The target is the phage integrase SAM-like domain-containing protein from Clostridium tyrobutyricum.

Target sequence: MRRERIELAKIKQDKTFQKGFEEFILYCRAKNLRETTIKHYKTIMRHVVYKFFKPSTKIRIITPKTIEQFILFLKTNTKENQTSINTAVITLRAILYYFMKLDYMENFKIHSLKVDKKVIETYTDAELQLLLKKPNIKNCTFLE

Starting minibinder sequence: SELSEAEKAVYREFFEELAASNPDLRDLAREYLALLENGMDPEDALDMVVETALFGGDDFEEELEELERRLEEVRRSQ

Predicted complex (target, then binder):
Amino acid sequence: MRRERIELAKIKQDKTFQKGFEEFILYCRAKNLRETTIKHYKTIMRHVVYKFFKPSTKIRIITPKTIEQFILFLKTNTKENQTSINTAVITLRAILYYFMKLDYMENFKIHSLKVDKKVIETYTDAELQLLLKKPNIKNCTFLE
Amino acid sequence: SELSEAEKAVYREFFEELAASNPDLRDLAREYLALLENGMDPEDALDMVVETALFGGDDFEEELEELERRLEEVRRSQ
Repeated sequence: MRRERIELAKIKQDKTFQKGFEEFILYCRAKNLRETTIKHYKTIMRHVVYKFFKPSTKIRIITPKTIEQFILFLKTNTKENQTSINTAVITLRAILYYFMKLDYMENFKIHSLKVDKKVIETYTDAELQLLLKKPNIKNCTFLE
Repeated sequence: SELSEAEKAVYREFFEELAASNPDLRDLAREYLALLENGMDPEDALDMVVETALFGGDDFEEELEELERRLEEVRRSQ
């Protein structure tokens, strides 16, 4: 029985979030991403993402449920608005996709959050009935 | 090197058109527009969105070429 293969696999996949993020930043620099973009990644990580993920978190334990818990945490335990939460998810998704490509964690799709207009819930039942009765472009567009 | 207001408009209008006309890139275009809504510089927002598209396997190269052509036109007329 070869316990050595199991130990080597654990070592290869035992990367911490902080170490993985440092690798992601080096990768971004090697691709000539703008330093202001890299600064955005670092700022969002420091001020939003690390509120939930410890830098010592092992990358291998991150699952789709972890992402759901992160989003819920930002909504319930912080004062981040919806656009800031969306920006944090975009940032996290780029970093986690990098980790998935390197086989540090389980592969899965991280979907975009819908960025709704501010007052989508302002449609009343009466307004919905009006929209359904009159298929008129000026009453039903995404640009309004 | 600050972008002109005309150049900023090219970025915004391009991704608005993309969201309306291309179902395969619609979510990516909406994310770009969300980054602008959050106050991000258009070029930084492009970097972040392109990075996600590359890992997701999206073919974005023709769209980037068209964006650059529109930017060049505006720059020549300034």

All structures and binding outcomes here are computed predictions, and none has been measured.

The first trial puts methionine in place of the binder's Asn38, in helix 2, and glycine in place of Thr52, in helix 3. Benchmarked against the starting design, our incumbent, this variant ranks lower for predicted binding. Met38 still touches the target's Thr83 and Thr87 but lacks asparagine's hydrogen bond to Thr87. Thr52 rests against the target's Arg93, which Gly52 only grazes, and glycine tends to loosen a helix. Either swap could be responsible.

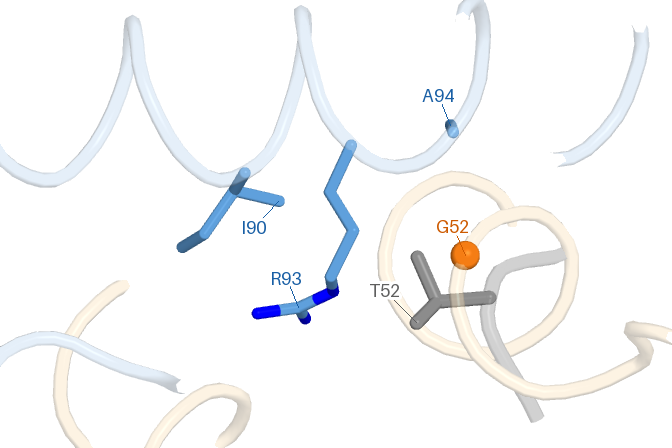
Glycine in place of Thr52, with the old residue gray, the new one orange and the target's Ile90, Arg93 and Ala94 blue. Each close-up shows one of several predicted models, with close polar atoms joined by dashes; the text counts only contacts that most of the models share.

Trial 2 puts alanine in place of the binder's loop residue Met40 and histidine in place of Asp44, in helix 3. Next to the incumbent, this variant is predicted to bind far worse. Met40 lies against the target's His40, while Asp44 forms a salt bridge with its Arg34 and hydrogen bonds with Thr36, Thr37 and His40. The variant cannot be placed reliably, so its contacts are unknown, though losing such a well-connected carboxylate is a plausible cause.

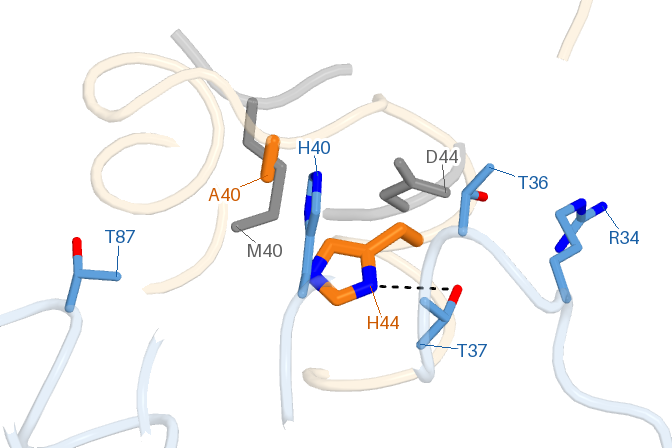
Histidine in place of Asp44 and alanine in place of Met40, with the target's Arg34, Thr36, Thr37 and His40.

Trial 3 has glutamine in place of Asp44 and tyrosine in place of Leu54, both in the binder's helix 3. Against the incumbent, it loses heavily on predicted affinity. Gln44 touches the target's Thr36 and Thr37 without aspartate's salt bridge or hydrogen bonds. Position 54 stays peripheral, brushing the target's Tyr27 and Lys101 instead of Lys31. The binder's Asp47 takes over a salt bridge to Arg34 from Asp41, but this apparently cannot make up for the lost network.

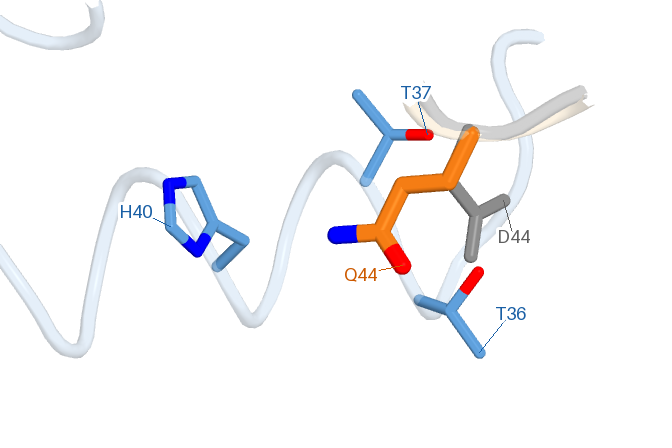
Glutamine in place of Asp44, with the target's Thr36, Thr37 and His40.

With alanine in place of Glu43, also in helix 3, the binder roughly keeps its predicted affinity in trial 4. Ala43 still touches the target's Arg34 but gives up the salt bridge. That bridge seems dispensable, perhaps because the binder's Asp41 and Asp44 already pair with the same arginine. The incumbent stays.

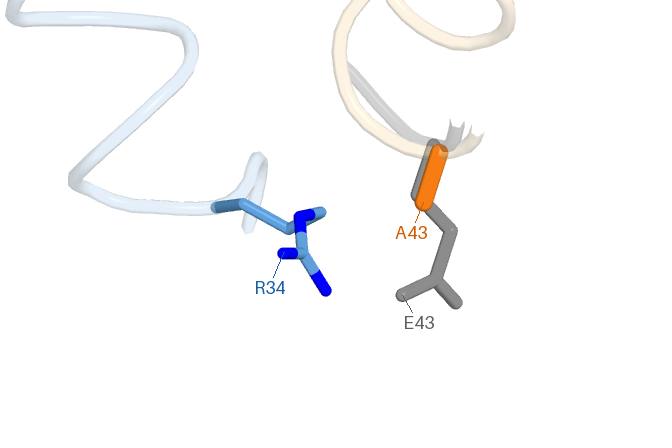
Alanine in place of Glu43, with the target's Arg34.

The bottom line on trial 5, aspartate in place of Glu31 in the binder's helix 2, is improved predicted binding. The shorter acid keeps its contact with the target's Ile90, its salt bridge to Arg93 and its hydrogen bond to Ser112, though it no longer lies against that serine. The binder's Asp27 now touches Ser112 and makes a backbone hydrogen bond with it, and Thr52 reaches the target's Tyr97. The gain may come from this resettling of nearby residues. Asp31 joins the incumbent.

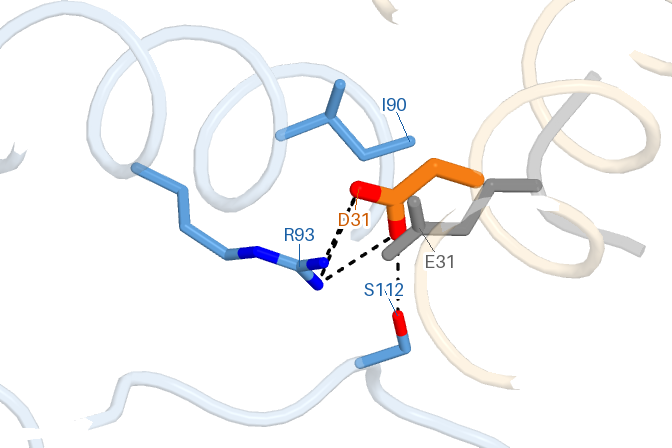
Aspartate in place of Glu31, with the target's Ile90, Arg93 and Ser112.

In trial 6, asparagine in place of Glu51 and leucine in place of Phe55, both in the binder's helix 3, together raise predicted binding. Asn51 gives up a salt bridge to the target's Lys31, stays against Leu33 and gains a hydrogen bond to Tyr41. Leu55 keeps phenylalanine's contacts with the target's Tyr27 and Tyr98 but not those with Tyr97 and Lys101. Smaller side chains may fit this tyrosine-rich surface more comfortably, although neither swap can be credited alone. Both are carried forward.

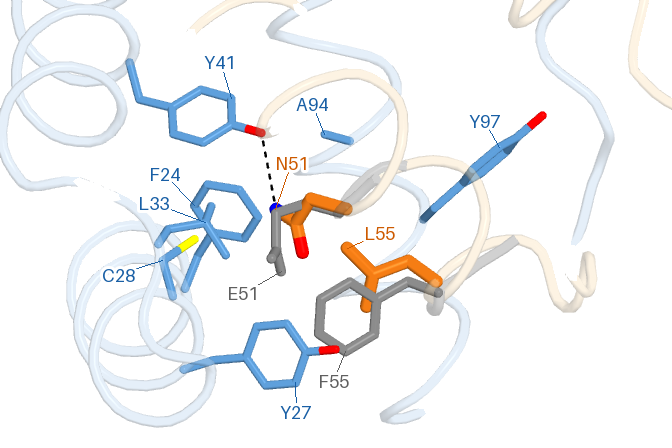
Asparagine in place of Glu51 and leucine in place of Phe55, with the target's Tyr27, Leu33, Tyr41 and Tyr97.

Trial 7 puts histidine in place of Glu13, in the binder's helix 1. Benchmarked against the updated incumbent, it ranks about equally for predicted binding. Neither side chain makes a lasting contact with the target, which probably explains the tie, and the swap is dropped.

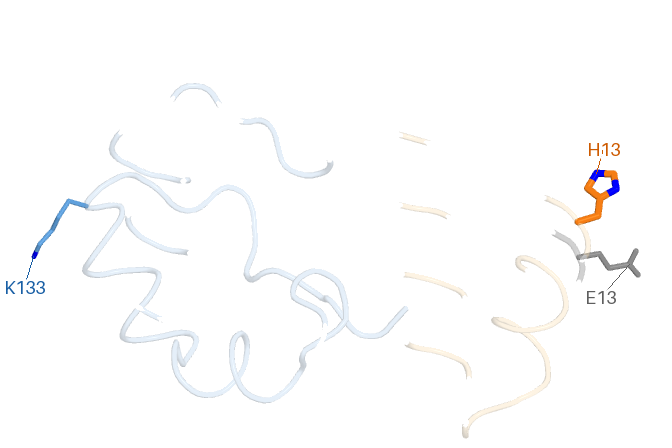
Histidine in place of Glu13, with the target's Lys133.

Trial 8 combines glutamate in place of the binder's Asp31 with aspartate in place of Asn51. Next to the incumbent, the variant is predicted to bind worse. Glu31 keeps the target's Ile90 and Arg93 and also engages Ser112, with which Asp31 has no steady contact in this incumbent. Asp51 matches asparagine's contacts with the target's Leu33 and Tyr41, while the binder's Thr52 loses Tyr97. The contacts explain little, but a charge among these hydrophobic and aromatic residues may be costly to strip of water.

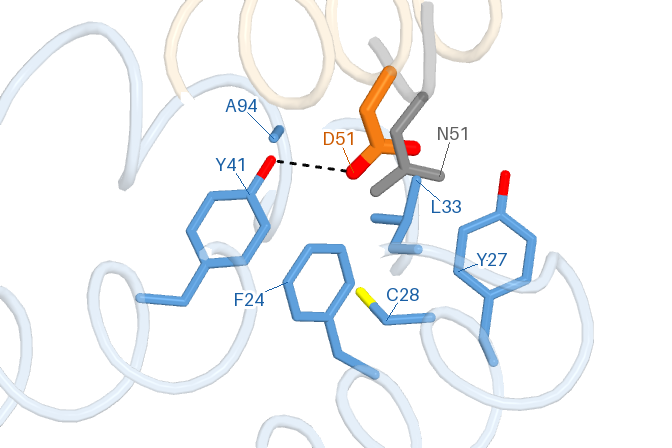
Aspartate in place of Asn51, with the target's Phe24, Tyr27, Leu33 and Tyr41.

Trial 9 has arginine in place of the binder's Ala19, in helix 1, and tyrosine in place of Asp44. Against the incumbent, it loses by a wide margin on predicted affinity. Position 19 has no steady contact before or after. Tyr44 touches the target's Arg34 and hydrogen bonds to Thr36, but lacks the salt bridge and the bonds to Thr37 and His40. New salt bridges, from the binder's Glu37 to Lys117 and Asp47 to Arg34, do not rescue it. Every replacement of Asp44 comes with a second swap, but the repeated large losses suggest this site needs a short acid.

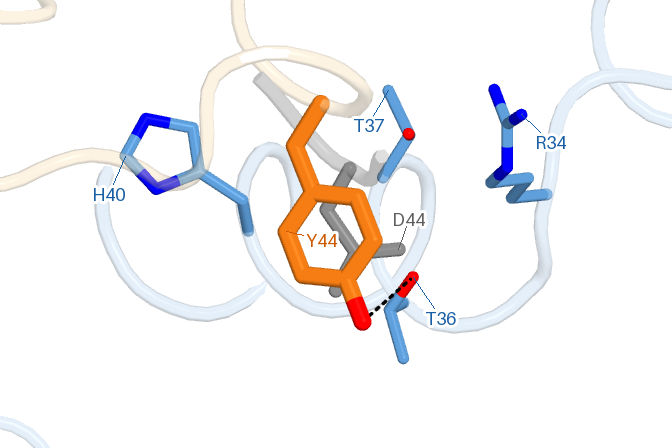
Tyrosine in place of Asp44, with the target's Arg34, Thr36, Thr37 and His40.

With only glutamate in place of Asp31, the binder of trial 10 roughly keeps its predicted affinity and is not adopted. Glu31 retains the target's Ile90 and Arg93 and adds a hydrogen bond to Ser112, while the pose shifts and the binder's Thr52 again loses Tyr97. This points to Asp51 as the likely liability in trial 8. It also suggests that aspartate's advantage in trial 5 depends on the surrounding sequence.

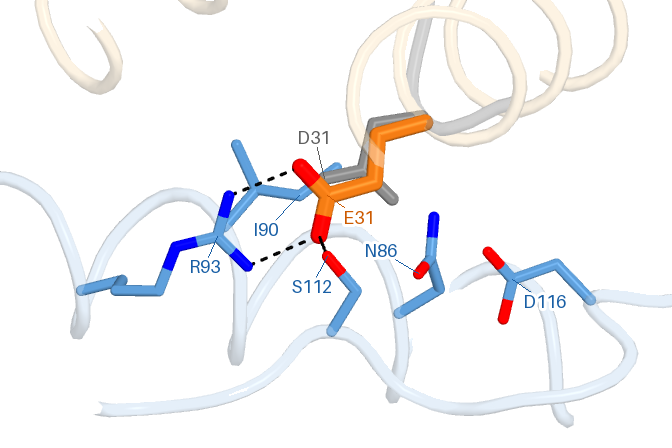
Glutamate in place of Asp31, with the target's Ile90, Arg93 and Ser112.

Trial 11 puts glutamine in place of the binder's Ala20, in helix 1, and threonine in place of Asp47, in helix 3. The bottom line is poorer predicted binding. Position 20 makes no steady contact either way. Thr47 still touches the target's Leu33 and Thr37, but aspartate's hydrogen bonds to Thr37 and the Arg34 backbone are gone, and the binder's Glu43 no longer lies against Arg34. Those lost bonds are the likelier cause, since a carboxylate is well suited to accepting them from a backbone amide and a hydroxyl.

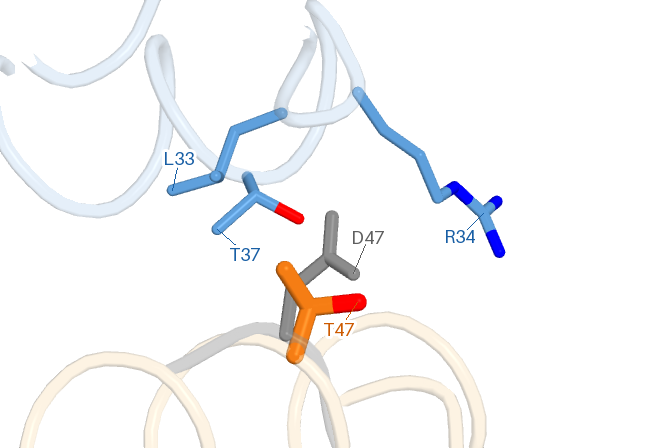
Threonine in place of Asp47, with the target's Leu33, Arg34 and Thr37.

In trial 12, methionine in place of Glu16, in the binder's helix 1, keeps predicted binding steady. Glu16 has no regular partner, whereas Met16 meets the target's Tyr123 and Leu128 in a shifted pose. This added hydrophobic contact outside the main site brings no evident benefit, and the incumbent stands.

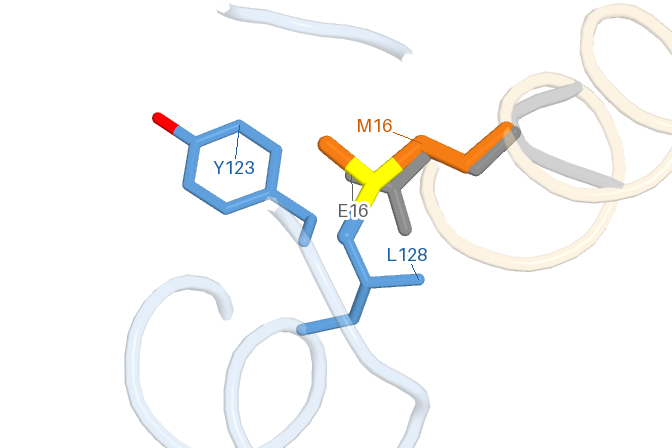
Methionine in place of Glu16, with the target's Tyr123 and Leu128.

Trial 13 puts glutamine in place of the binder's Asp31. Benchmarked against the incumbent, it ranks about level for predicted binding and is set aside. Gln31 touches the target's Ile90, Arg93 and Ser112, replacing the salt bridge to Arg93 with a hydrogen bond. The binder's Asp27 picks up that salt bridge and hydrogen bonds to Ser112, which may be why position 31 can spare its charge.

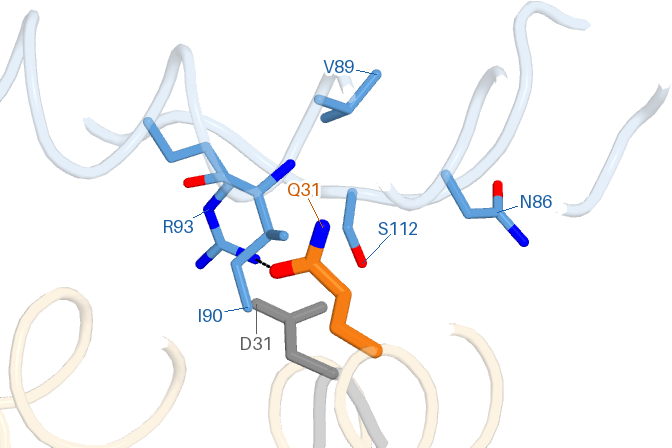
Glutamine in place of Asp31, with the target's Ile90, Arg93 and Ser112.

Trial 14 has lysine in place of Arg30, in the binder's helix 2. Next to the incumbent, it is predicted to bind about equally well. Arg30 has no steady contact, while Lys30 sits near the target's Lys114. The like charges carry no apparent penalty, perhaps because both flexible chains can turn toward water. Arg30 stays.

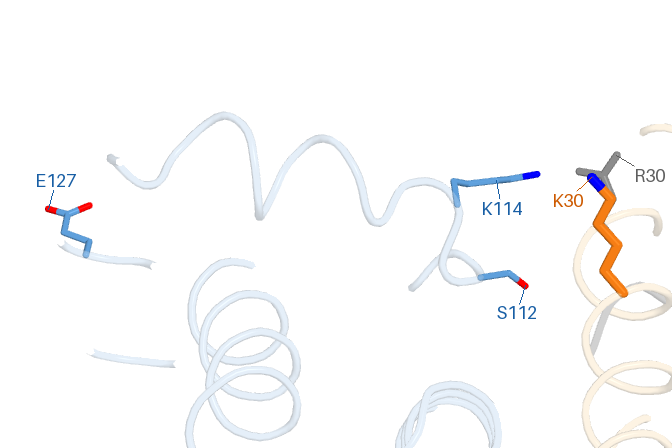
Lysine in place of Arg30, with the target's Ser112 and Lys114.

Trial 15 puts arginine in place of Asp27, also in the binder's helix 2. Against the incumbent, it ties on predicted affinity. Both residues hydrogen bond to the target's His111, and arginine also lies against it. Tolerating a charge reversal suggests that charge matters little here while Asp31 pairs with the target's Arg93. Asp27 is retained.

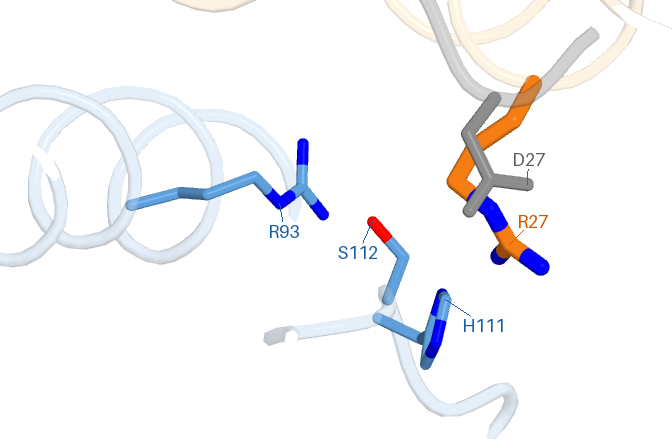
Arginine in place of Asp27, with the target's Arg93, His111 and Ser112.

With lysine in place of Glu17 and leucine in place of Ala20, both in helix 1, the binder of trial 16 holds about the same predicted affinity. Position 17 remains without a steady partner, and Leu20 only skims the target's Leu128 and Leu132 as the pose shifts. Such glancing contact probably buries too little surface to matter, and neither swap is kept.

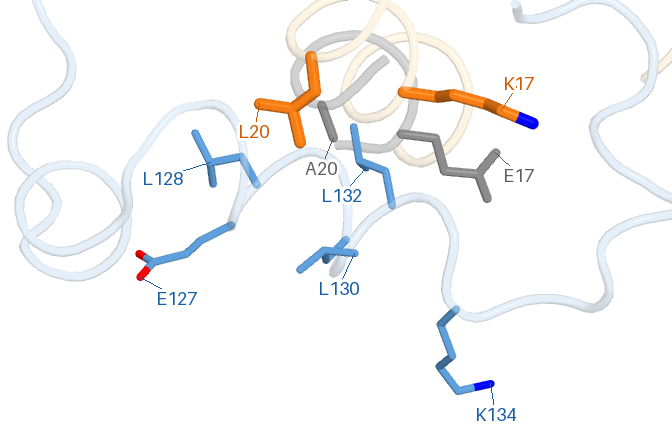
Leucine in place of Ala20 and lysine in place of Glu17, with the target's Leu128, Leu132 and Lys134.

The bottom line on trial 17, methionine in place of the binder's loop residue Asn22, is essentially unchanged predicted binding. Neither residue engages the target consistently. The binder's Asp27 regains contact with the target's Ser112, as it does in trials 12, 14 and 16, all ties, so that contact alone seems to count for little. The incumbent remains.

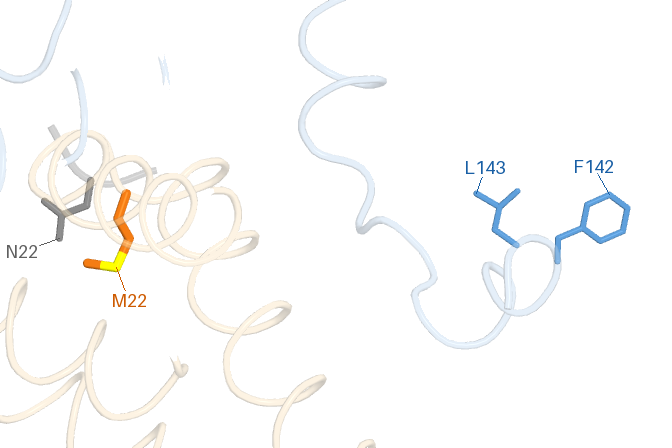
Methionine in place of Asn22, with the target's Phe142 and Leu143.

The best design is the incumbent from trial 6, carrying Asp31, Asn51 and Leu55. It ranks far above the start for predicted binding, and its interface is modelled with confidence.

Final sequence: SELSEAEKAVYREFFEELAASNPDLRDLARDYLALLENGMDPEDALDMVVNTALLGGDDFEEELEELERRLEEVRRSQ

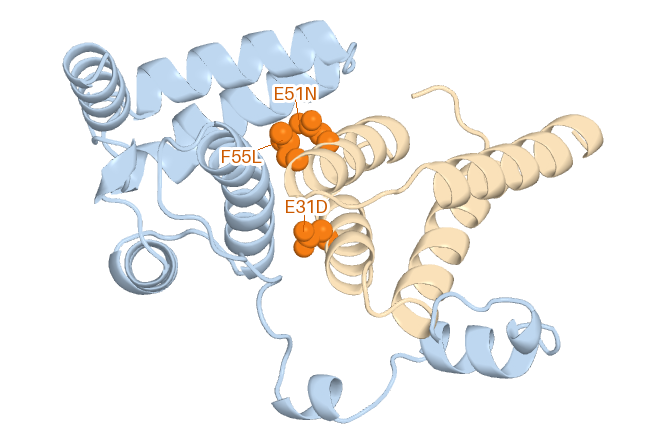
The final complex, with the target pale blue, the binder pale orange and the side chains that differ from the start as orange spheres.

The predictions favor a binder that meets the target's Arg34, Thr36, Thr37 and His40 with short acids on helix 3. Asp44 appears most important, followed by Asp47, while Glu43 can spare its charge. Further along that helix, they favor the pairing of a neutral Asn51, hydrogen bonded to the target's Tyr41, with Leu55 against its Tyr27 and Tyr98.

On the binder's helix 2, position 31 suits a polar side chain that touches the target's Ile90 and bonds to Arg93. Aspartate is the choice here, though glutamate and glutamine are predicted to match it once Asn51 and Leu55 are present. The binder's Leu35, Met40 and Met48 supply hydrophobic contact, but none is varied alone.

The modelled results argue against histidine, glutamine or tyrosine at binder position 44, threonine at 47, a negative charge at 51, and methionine at 38 combined with glycine at 52, although each of these is seen only in paired swaps. The swaps tried in helix 1, the following loop and positions 27 and 30 offer no predicted gain.